User: The target is a START-like domain-containing protein from Candidatus Karelsulcia muelleri, possibly one domain of it: MRKKKKISFLMNSSTELLYYYITAPVKLSEWFADNVISIGNRYIFTWYNYDETCFLIKKKPYQYVRYKWEQDVDNKYYFEFFIKKNNLTKNVYLKITDFAIKTEIKKSKMWWKNRIKKLKNITKV

The starting design is an 86-residue minibinder: MSEAERRRRGKELLLRLLRALEEGDDAVLQEVLAEARLDPDDPAYFFAAAAVEYLYKGGGPPSEDERDSVAYMVRRYRRRVFGWEP

Here is the predicted structure of the unmutated complex.
Amino acid sequence: MRKKKKISFLMNSSTELLYYYITAPVKLSEWFADNVISIGNRYIFTWYNYDETCFLIKKKPYQYVRYKWEQDVDNKYYFEFFIKKNNLTKNVYLKITDFAIKTEIKKSKMWWKNRIKKLKNITKV
Amino acid sequence: MSEAERRRRGKELLLRLLRALEEGDDAVLQEVLAEARLDPDDPAYFFAAAAVEYLYKGGGPPSEDERDSVAYMVRRYRRRVFGWEP
């Protein structure tokens, strides 16, 4: 049984640019996966020559996008990118929600940390 | 080689990879890479080689965080391809 977890990262980019990097296949290919293609809301992500299909379930421009892996279409599990801007400091945060079994939570967080490190590097202004 | 034997071989290679990642055993990681490269047409072998190559892309010994990240993807691959749930 998978547990919900959330991780937040301080980002160096505008909300608009970040939204493109979490939704556009060509931008996702720069940091999230080795290759990404989509037809409509159907996305195919490739890592190490291994393909996974997911579906864009809902989005709000410049705020969030929620994806659901094909294997999870009939259950409650998803992953989500949520962009939050602090109006006082102008800091932009990327909050990631996903689900992992208890024994994998630490490794999953490290996987996200490594992906976001790459995203931060390519979105430096 | 039979399909059943290929699957068993692939499971074994990935288990050895996971142990080496957890233990931080660079020598065994290089042995896994060398073995995986012997059959690039086997999907599990190709995946294992690509995972180890990615891990050493920076030219030095990988950190625990980097090994944990790769281990997550190896376990994810195992579940999807070989149908494992605890």

Where do they meet?

Model: The target offers an aromatic patch of W47, Y48 and Y50, with N49 and E52 nearby, and a mostly helical stretch bearing E104, K107, M110 and W111. Binder helix 3 lies against target residues 48 to 50, while helix 4 spans both regions. All structures and changes in binding described here are computed predictions, with no measurement behind them.

User: With the starting design as the reference, how does A50Y in helix 3 fare?

Model: This candidate ranks worse. Binder A50 rests against target Y48, and with tyrosine there the model cannot place the binder reliably. A large ring probably struggles to fit where a methyl group sits.

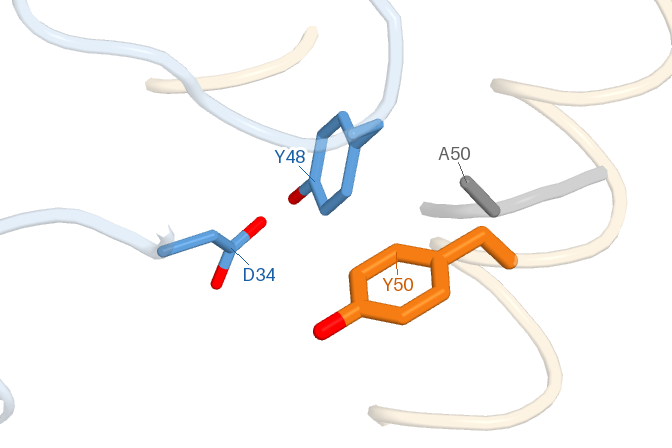
Binder replacement A50Y with target D34 and Y48, showing the old side chain in gray, the new one in orange and target residues in blue. The close-ups each come from a single predicted structure, whose polar contacts are dashed; the text follows the consensus of the predictions, so the two can differ.

User: What about D68P in helix 4?

Model: It scores far below the reference. Binder D68 touches target M110 and forms a salt bridge with target K107. The candidate has no dependable pose, but proline removes the charge and lacks the backbone NH a helix needs, so either effect could contribute.

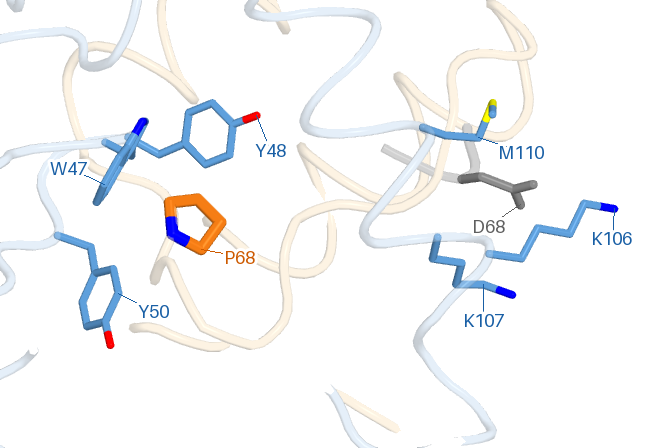
Binder D68P, laid onto the earlier design's pose, with target residues including K106, K107 and M110.

User: And F47L in helix 3?

Model: The modelled interface deteriorates sharply. Binder F47 lies against both Y48 and Y50 of the target, whereas the leucine's contacts are uncertain. Leucine is also hydrophobic, which suggests that the size or flat face of the ring matters.

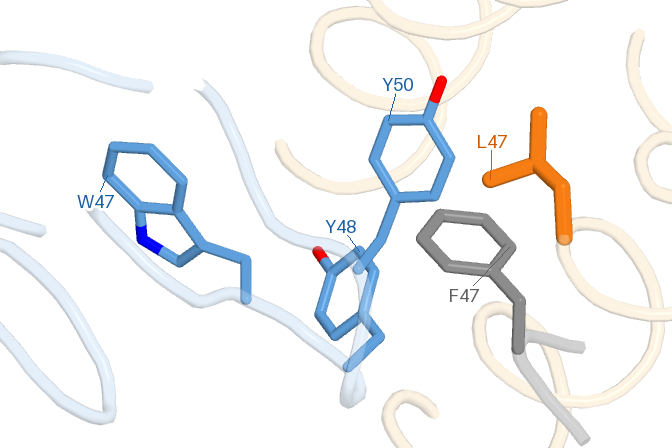
Binder F47L with target W47, Y48 and Y50.

User: What does A51K do, one turn along?

Model: By the model, this candidate is much less likely to bind. Binder A51 sits against target Y48, and no clear arrangement emerges with lysine. A long, charged side chain may be hard to accommodate so near the ring.

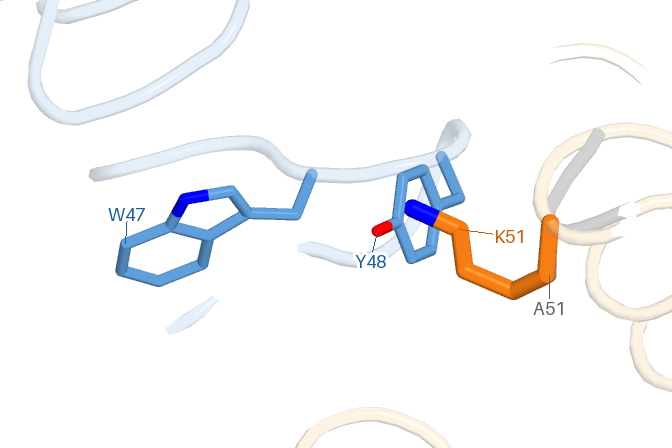
Binder A51K, superimposed on the earlier design's pose, with target W47 and Y48.

User: How does Y77I in helix 4 compare?

Model: It underperforms in silico. Binder Y77 leans on target Y50, and the isoleucine candidate cannot be positioned with confidence. A branched aliphatic group is plausibly an incomplete substitute for contact between two aromatic residues.

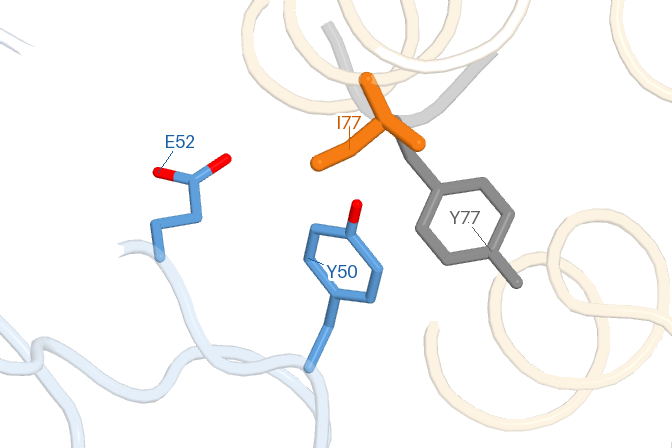
Binder Y77I with target Y50 and E52.

User: What happens with A71D in the same helix?

Model: It ranks far worse. Binder A71 touches target K107, so an acid might look attractive, yet the prediction yields no trustworthy pose. Perhaps alanine meets the lysine's hydrocarbon stem, where a carboxylate fits poorly. Aspartate is also less favorable in a helix.

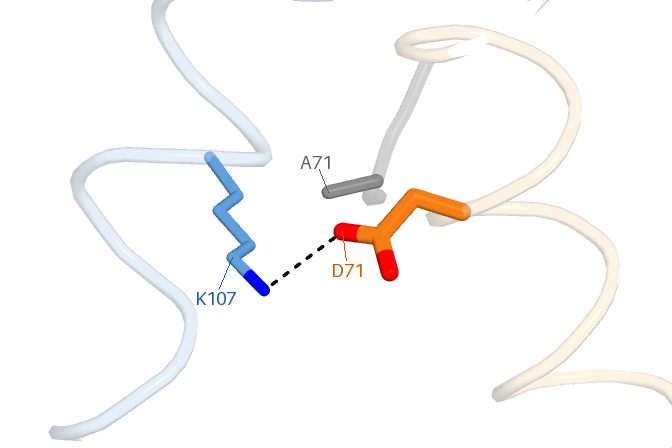
Binder A71D with target K107.

User: And Y77S?

Model: This replacement scores far below the reference. The binder again gives up the ring that meets target Y50, and its placement is uncertain. The drop is larger than with isoleucine, suggesting that hydrophobic bulk does part of the tyrosine's job and a small polar group does less.

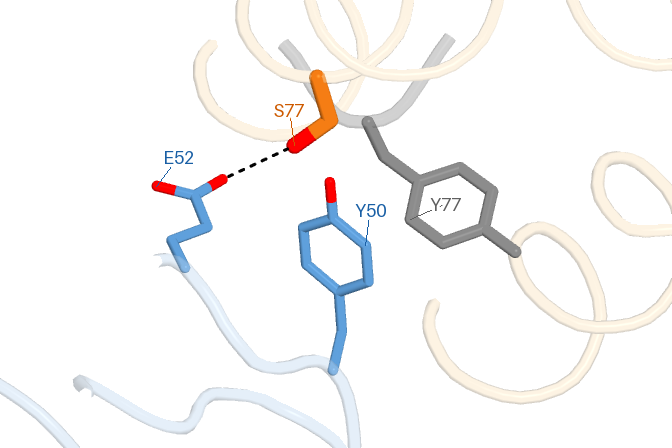
Binder Y77S with target Y50 and E52.

User: What comes of R76H in helix 4?

Model: The modelled interface deteriorates. Binder R76 makes a salt bridge to target E52 and touches target W69. Histidine's contacts are unresolved, but being shorter and mostly neutral, it probably cannot maintain that charge pair.

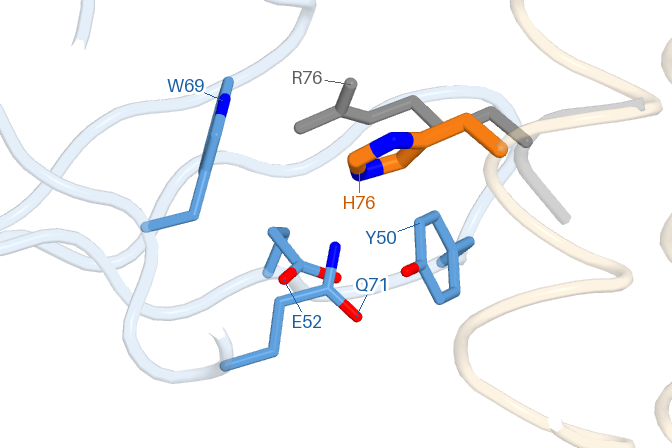
Binder R76H with target Y50, E52, W69 and Q71.

User: How about R80L, a turn further on?

Model: It ranks worse. On the target, Y50 offers binder R80 a packing surface, E52 a salt bridge and Q71 a hydrogen bond. Leucine can make neither polar interaction, a likely cost, although there is no reliable pose to check.

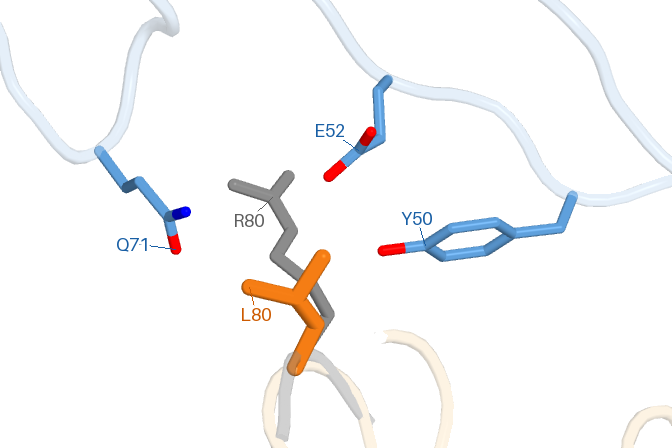
Binder R80L, overlaid on the earlier design's pose, with target Y50, E52 and Q71.

User: What does F46N in helix 3 do?

Model: It scores far above the starting design and becomes the reference. Binder F46 simply rests on target N49, whereas N46 hydrogen-bonds to it. An amide plausibly suits this polar loop residue better than a hydrophobic ring does.

Other contacts shift too. Binder V70, R75 and V81 gain packing with target Y48, K107 and Y50, respectively. Binder Y54 loses its hydrogen bond to target R115, and binder D65 and D68 lose packing with target M110 and K107. The gain may therefore reflect more than one bond.

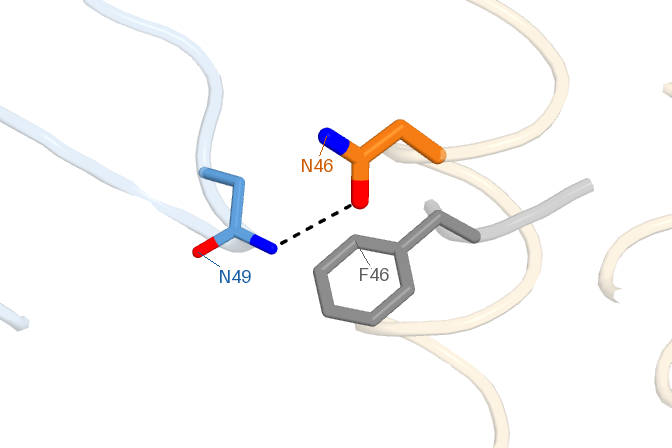
Binder F46N with target N49.

User: With N46 carried forward, how does A51V fare?

Model: It underperforms heavily in silico. Valine touches target Y48 as alanine does, but binder V70 loses contact with that residue. Since lysine also does poorly here, the position seems to have room for only a small side chain.

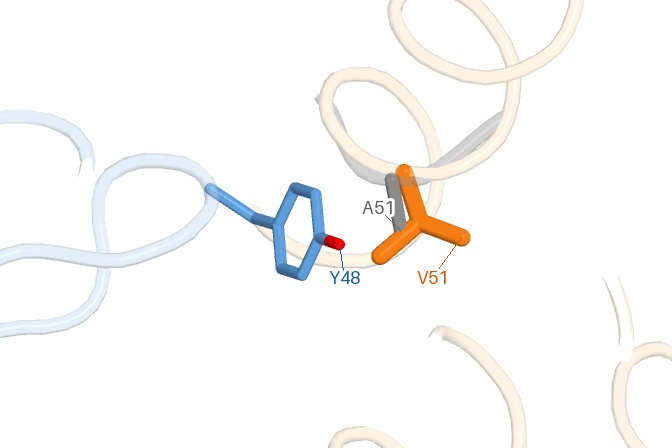
Binder A51V with target Y48.

User: And M73L in helix 4?

Model: The model makes this candidate much less likely to bind. Binder M73 reaches target W47, Y48 and W111, while leucine reaches only the first two. Binder Y54 also loses the hydrogen bond it makes to target K118 in the reference, and binder V70 and Y72 each lose a packing contact, though binder D65 gains one with target N114. Methionine's flexible, unbranched chain appears suited to linking the aromatic patch with the target helix.

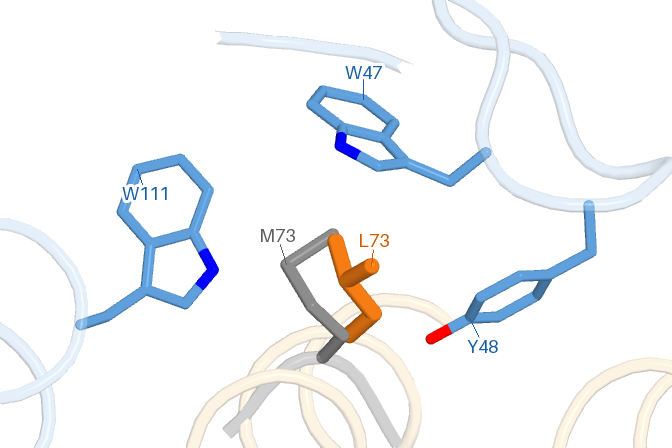
Binder M73L with target W47, Y48 and W111.

User: What about R76P?

Model: It ranks far worse. The arginine that meets target E52 and W69 is gone, and the complex has no well-defined arrangement. Histidine's penalty is milder, so proline probably adds helix distortion to the loss of the salt bridge.

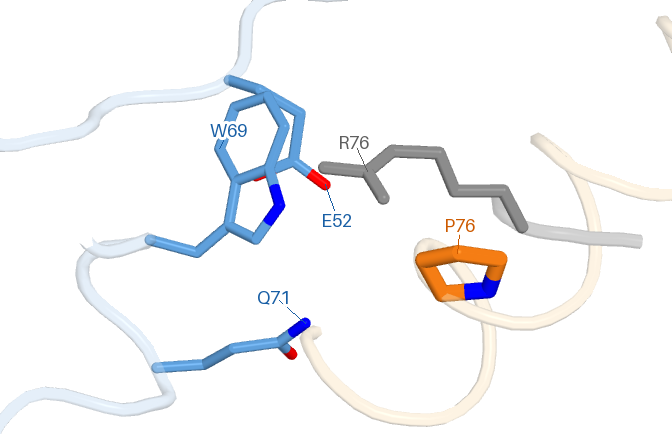
Binder R76P with target E52, W69 and Q71.

User: How does Y54D in helix 3 compare?

Model: The modelled interface improves, making this the new reference. Binder Y54 lies against target Y48 and hydrogen-bonds to target K118. Aspartate keeps the contact with Y48 and hydrogen-bonds to it instead, which may explain the gain, as a carboxylate is a good partner for a tyrosine hydroxyl.

Binder N46 and D65 also gain packing with target N49 and M110. Against that, binder V70 leaves target Y48, and binder K57 comes near the similarly charged target K118.

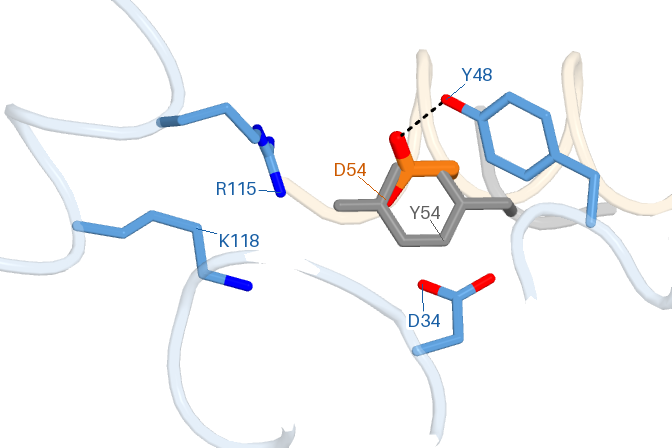
Binder Y54D with target D34, Y48, R115 and K118.

User: Keeping N46 and D54, what happens with R78L in helix 4?

Model: It outperforms the reference in silico and takes its place. Neither arginine nor leucine touches the target consistently, so direct contacts do not explain the result. Elsewhere, salt bridges appear from binder E64 and D68 to target K106 and from binder R75 to target E104, while binder R80 loses contact with target Y50. Removing one charge from an arginine-rich stretch might alter how the helix settles.

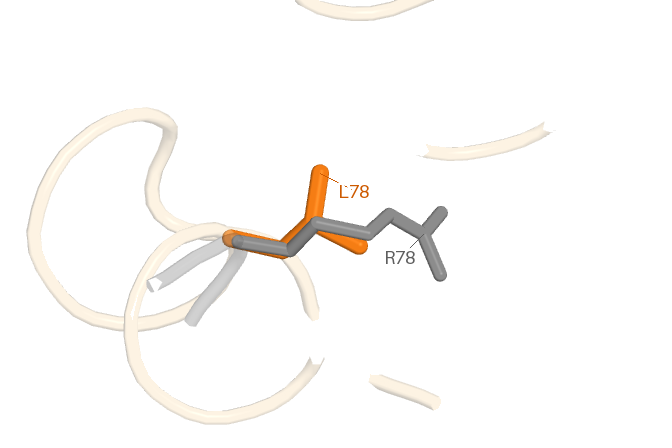
Binder R78L, with no target residue near enough to be drawn.

User: With L78 retained as well, what does S69M in helix 4 do?

Model: It scores about level with the reference and is not kept. Binder S69 touches target W111 and hydrogen-bonds to target N114, whereas methionine packs against both and adds target M110. Among other shifts, the hydrogen bond and both salt bridges to target K106 disappear, so gains and losses may cancel.

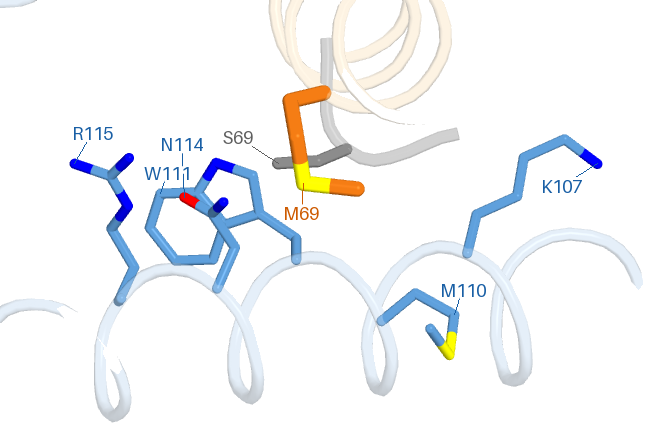
Binder S69M with target K107, M110, W111, N114 and R115.

User: And A50P in helix 3?

Model: The ranking is essentially unchanged, and the reference stays. Proline keeps alanine's contact with target Y48, and binder N46 gains a backbone hydrogen bond with target N49. Its compactness may let it fit where tyrosine does not, though the contacts do not show why the helix tolerates it.

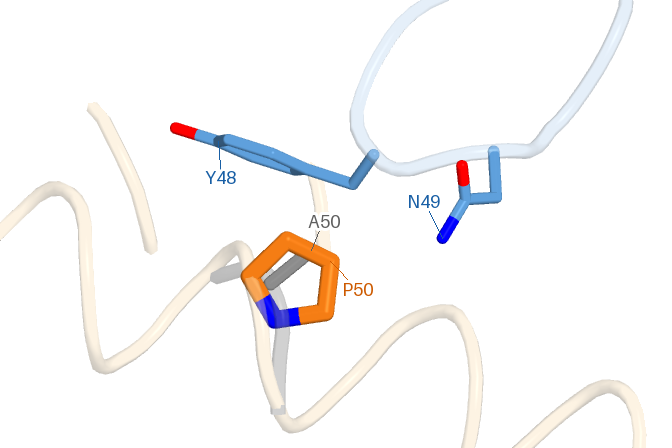
Binder A50P with target Y48 and N49.

User: How about E66L in helix 4?

Model: By the model, it is about as likely to bind as the reference, so E66 remains. Either side chain only grazes target N114, suggesting a peripheral position. The hydrogen bond from binder S69 to that residue disappears without an evident penalty.

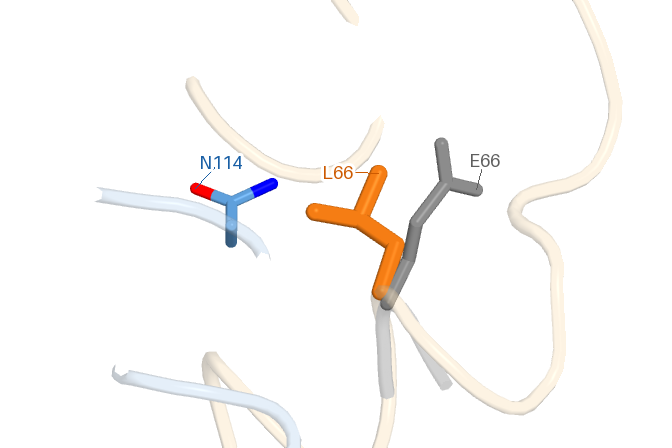
Binder E66L with target N114.

User: What comes of the neighboring D65M?

Model: It performs much like the reference in silico and is not carried forward. Both side chains rest on target M110. Binder D68 loses its salt bridge to target K106, and binder S69 trades its hydrogen bond with target N114 for packing. Extra hydrophobicity here seems to bring no net benefit.

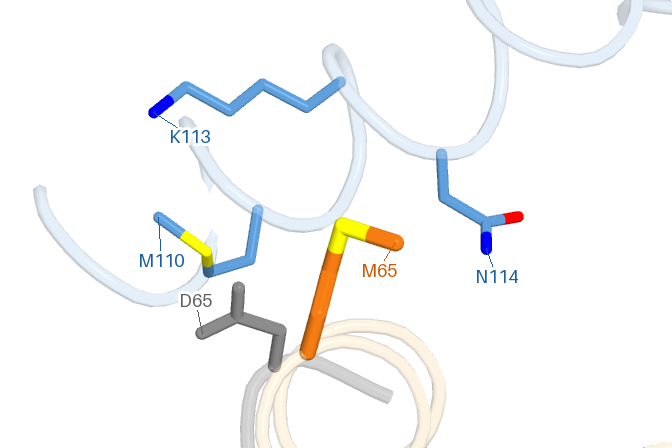
Binder D65M with target M110, K113 and N114.

User: Which candidate is best overall?

Model: The one combining F46N, Y54D and R78L ranks far better than the start and has a confidently predicted interface: MSEAERRRRGKELLLRLLRALEEGDDAVLQEVLAEARLDPDDPAYNFAAAAVEDLYKGGGPPSEDERDSVAYMVRRYLRRVFGWEP

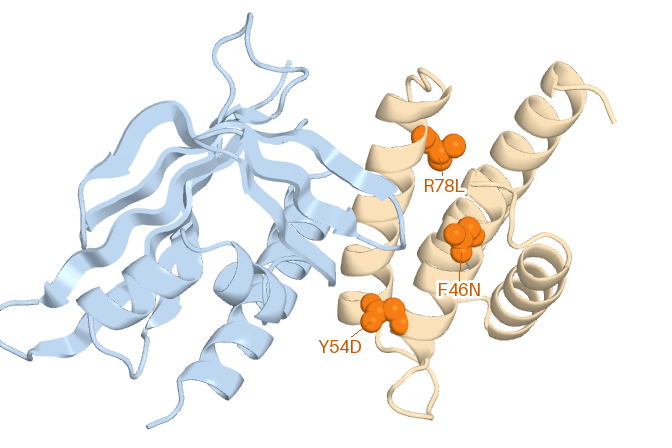
The whole final complex, with the target pale blue, the binder pale orange and the side chains that differ from the start as orange spheres.

User: What does this target want from a binder?

Model: The predictions favor a close fit around the target's aromatic residues. That means rings at binder 47 and 77 against target Y50, and methionine at binder 73 spanning target W47, Y48 and W111. Beside target Y48, they favor alanine at binder 51 and a compact residue at 50. Polar partners also score well, with binder N46 meeting target N49 and binder D54 meeting target Y48.

Around this core, the model prefers complementary charges, with binder R76 and R80 facing target E52. Binder D68 pairs with a target lysine, though proline alone cannot show how much that charge matters. Leucine is favored over arginine at binder 78, apparently indirectly, while 65, 66 and 69 accept the hydrophobic replacements tried without gain.

The predictions argue against bulky side chains at binder 50 and 51, aspartate at 71, leucine at 47 or 73, proline at 68 or 76, and removing the ring at 77 or the arginines that face target E52.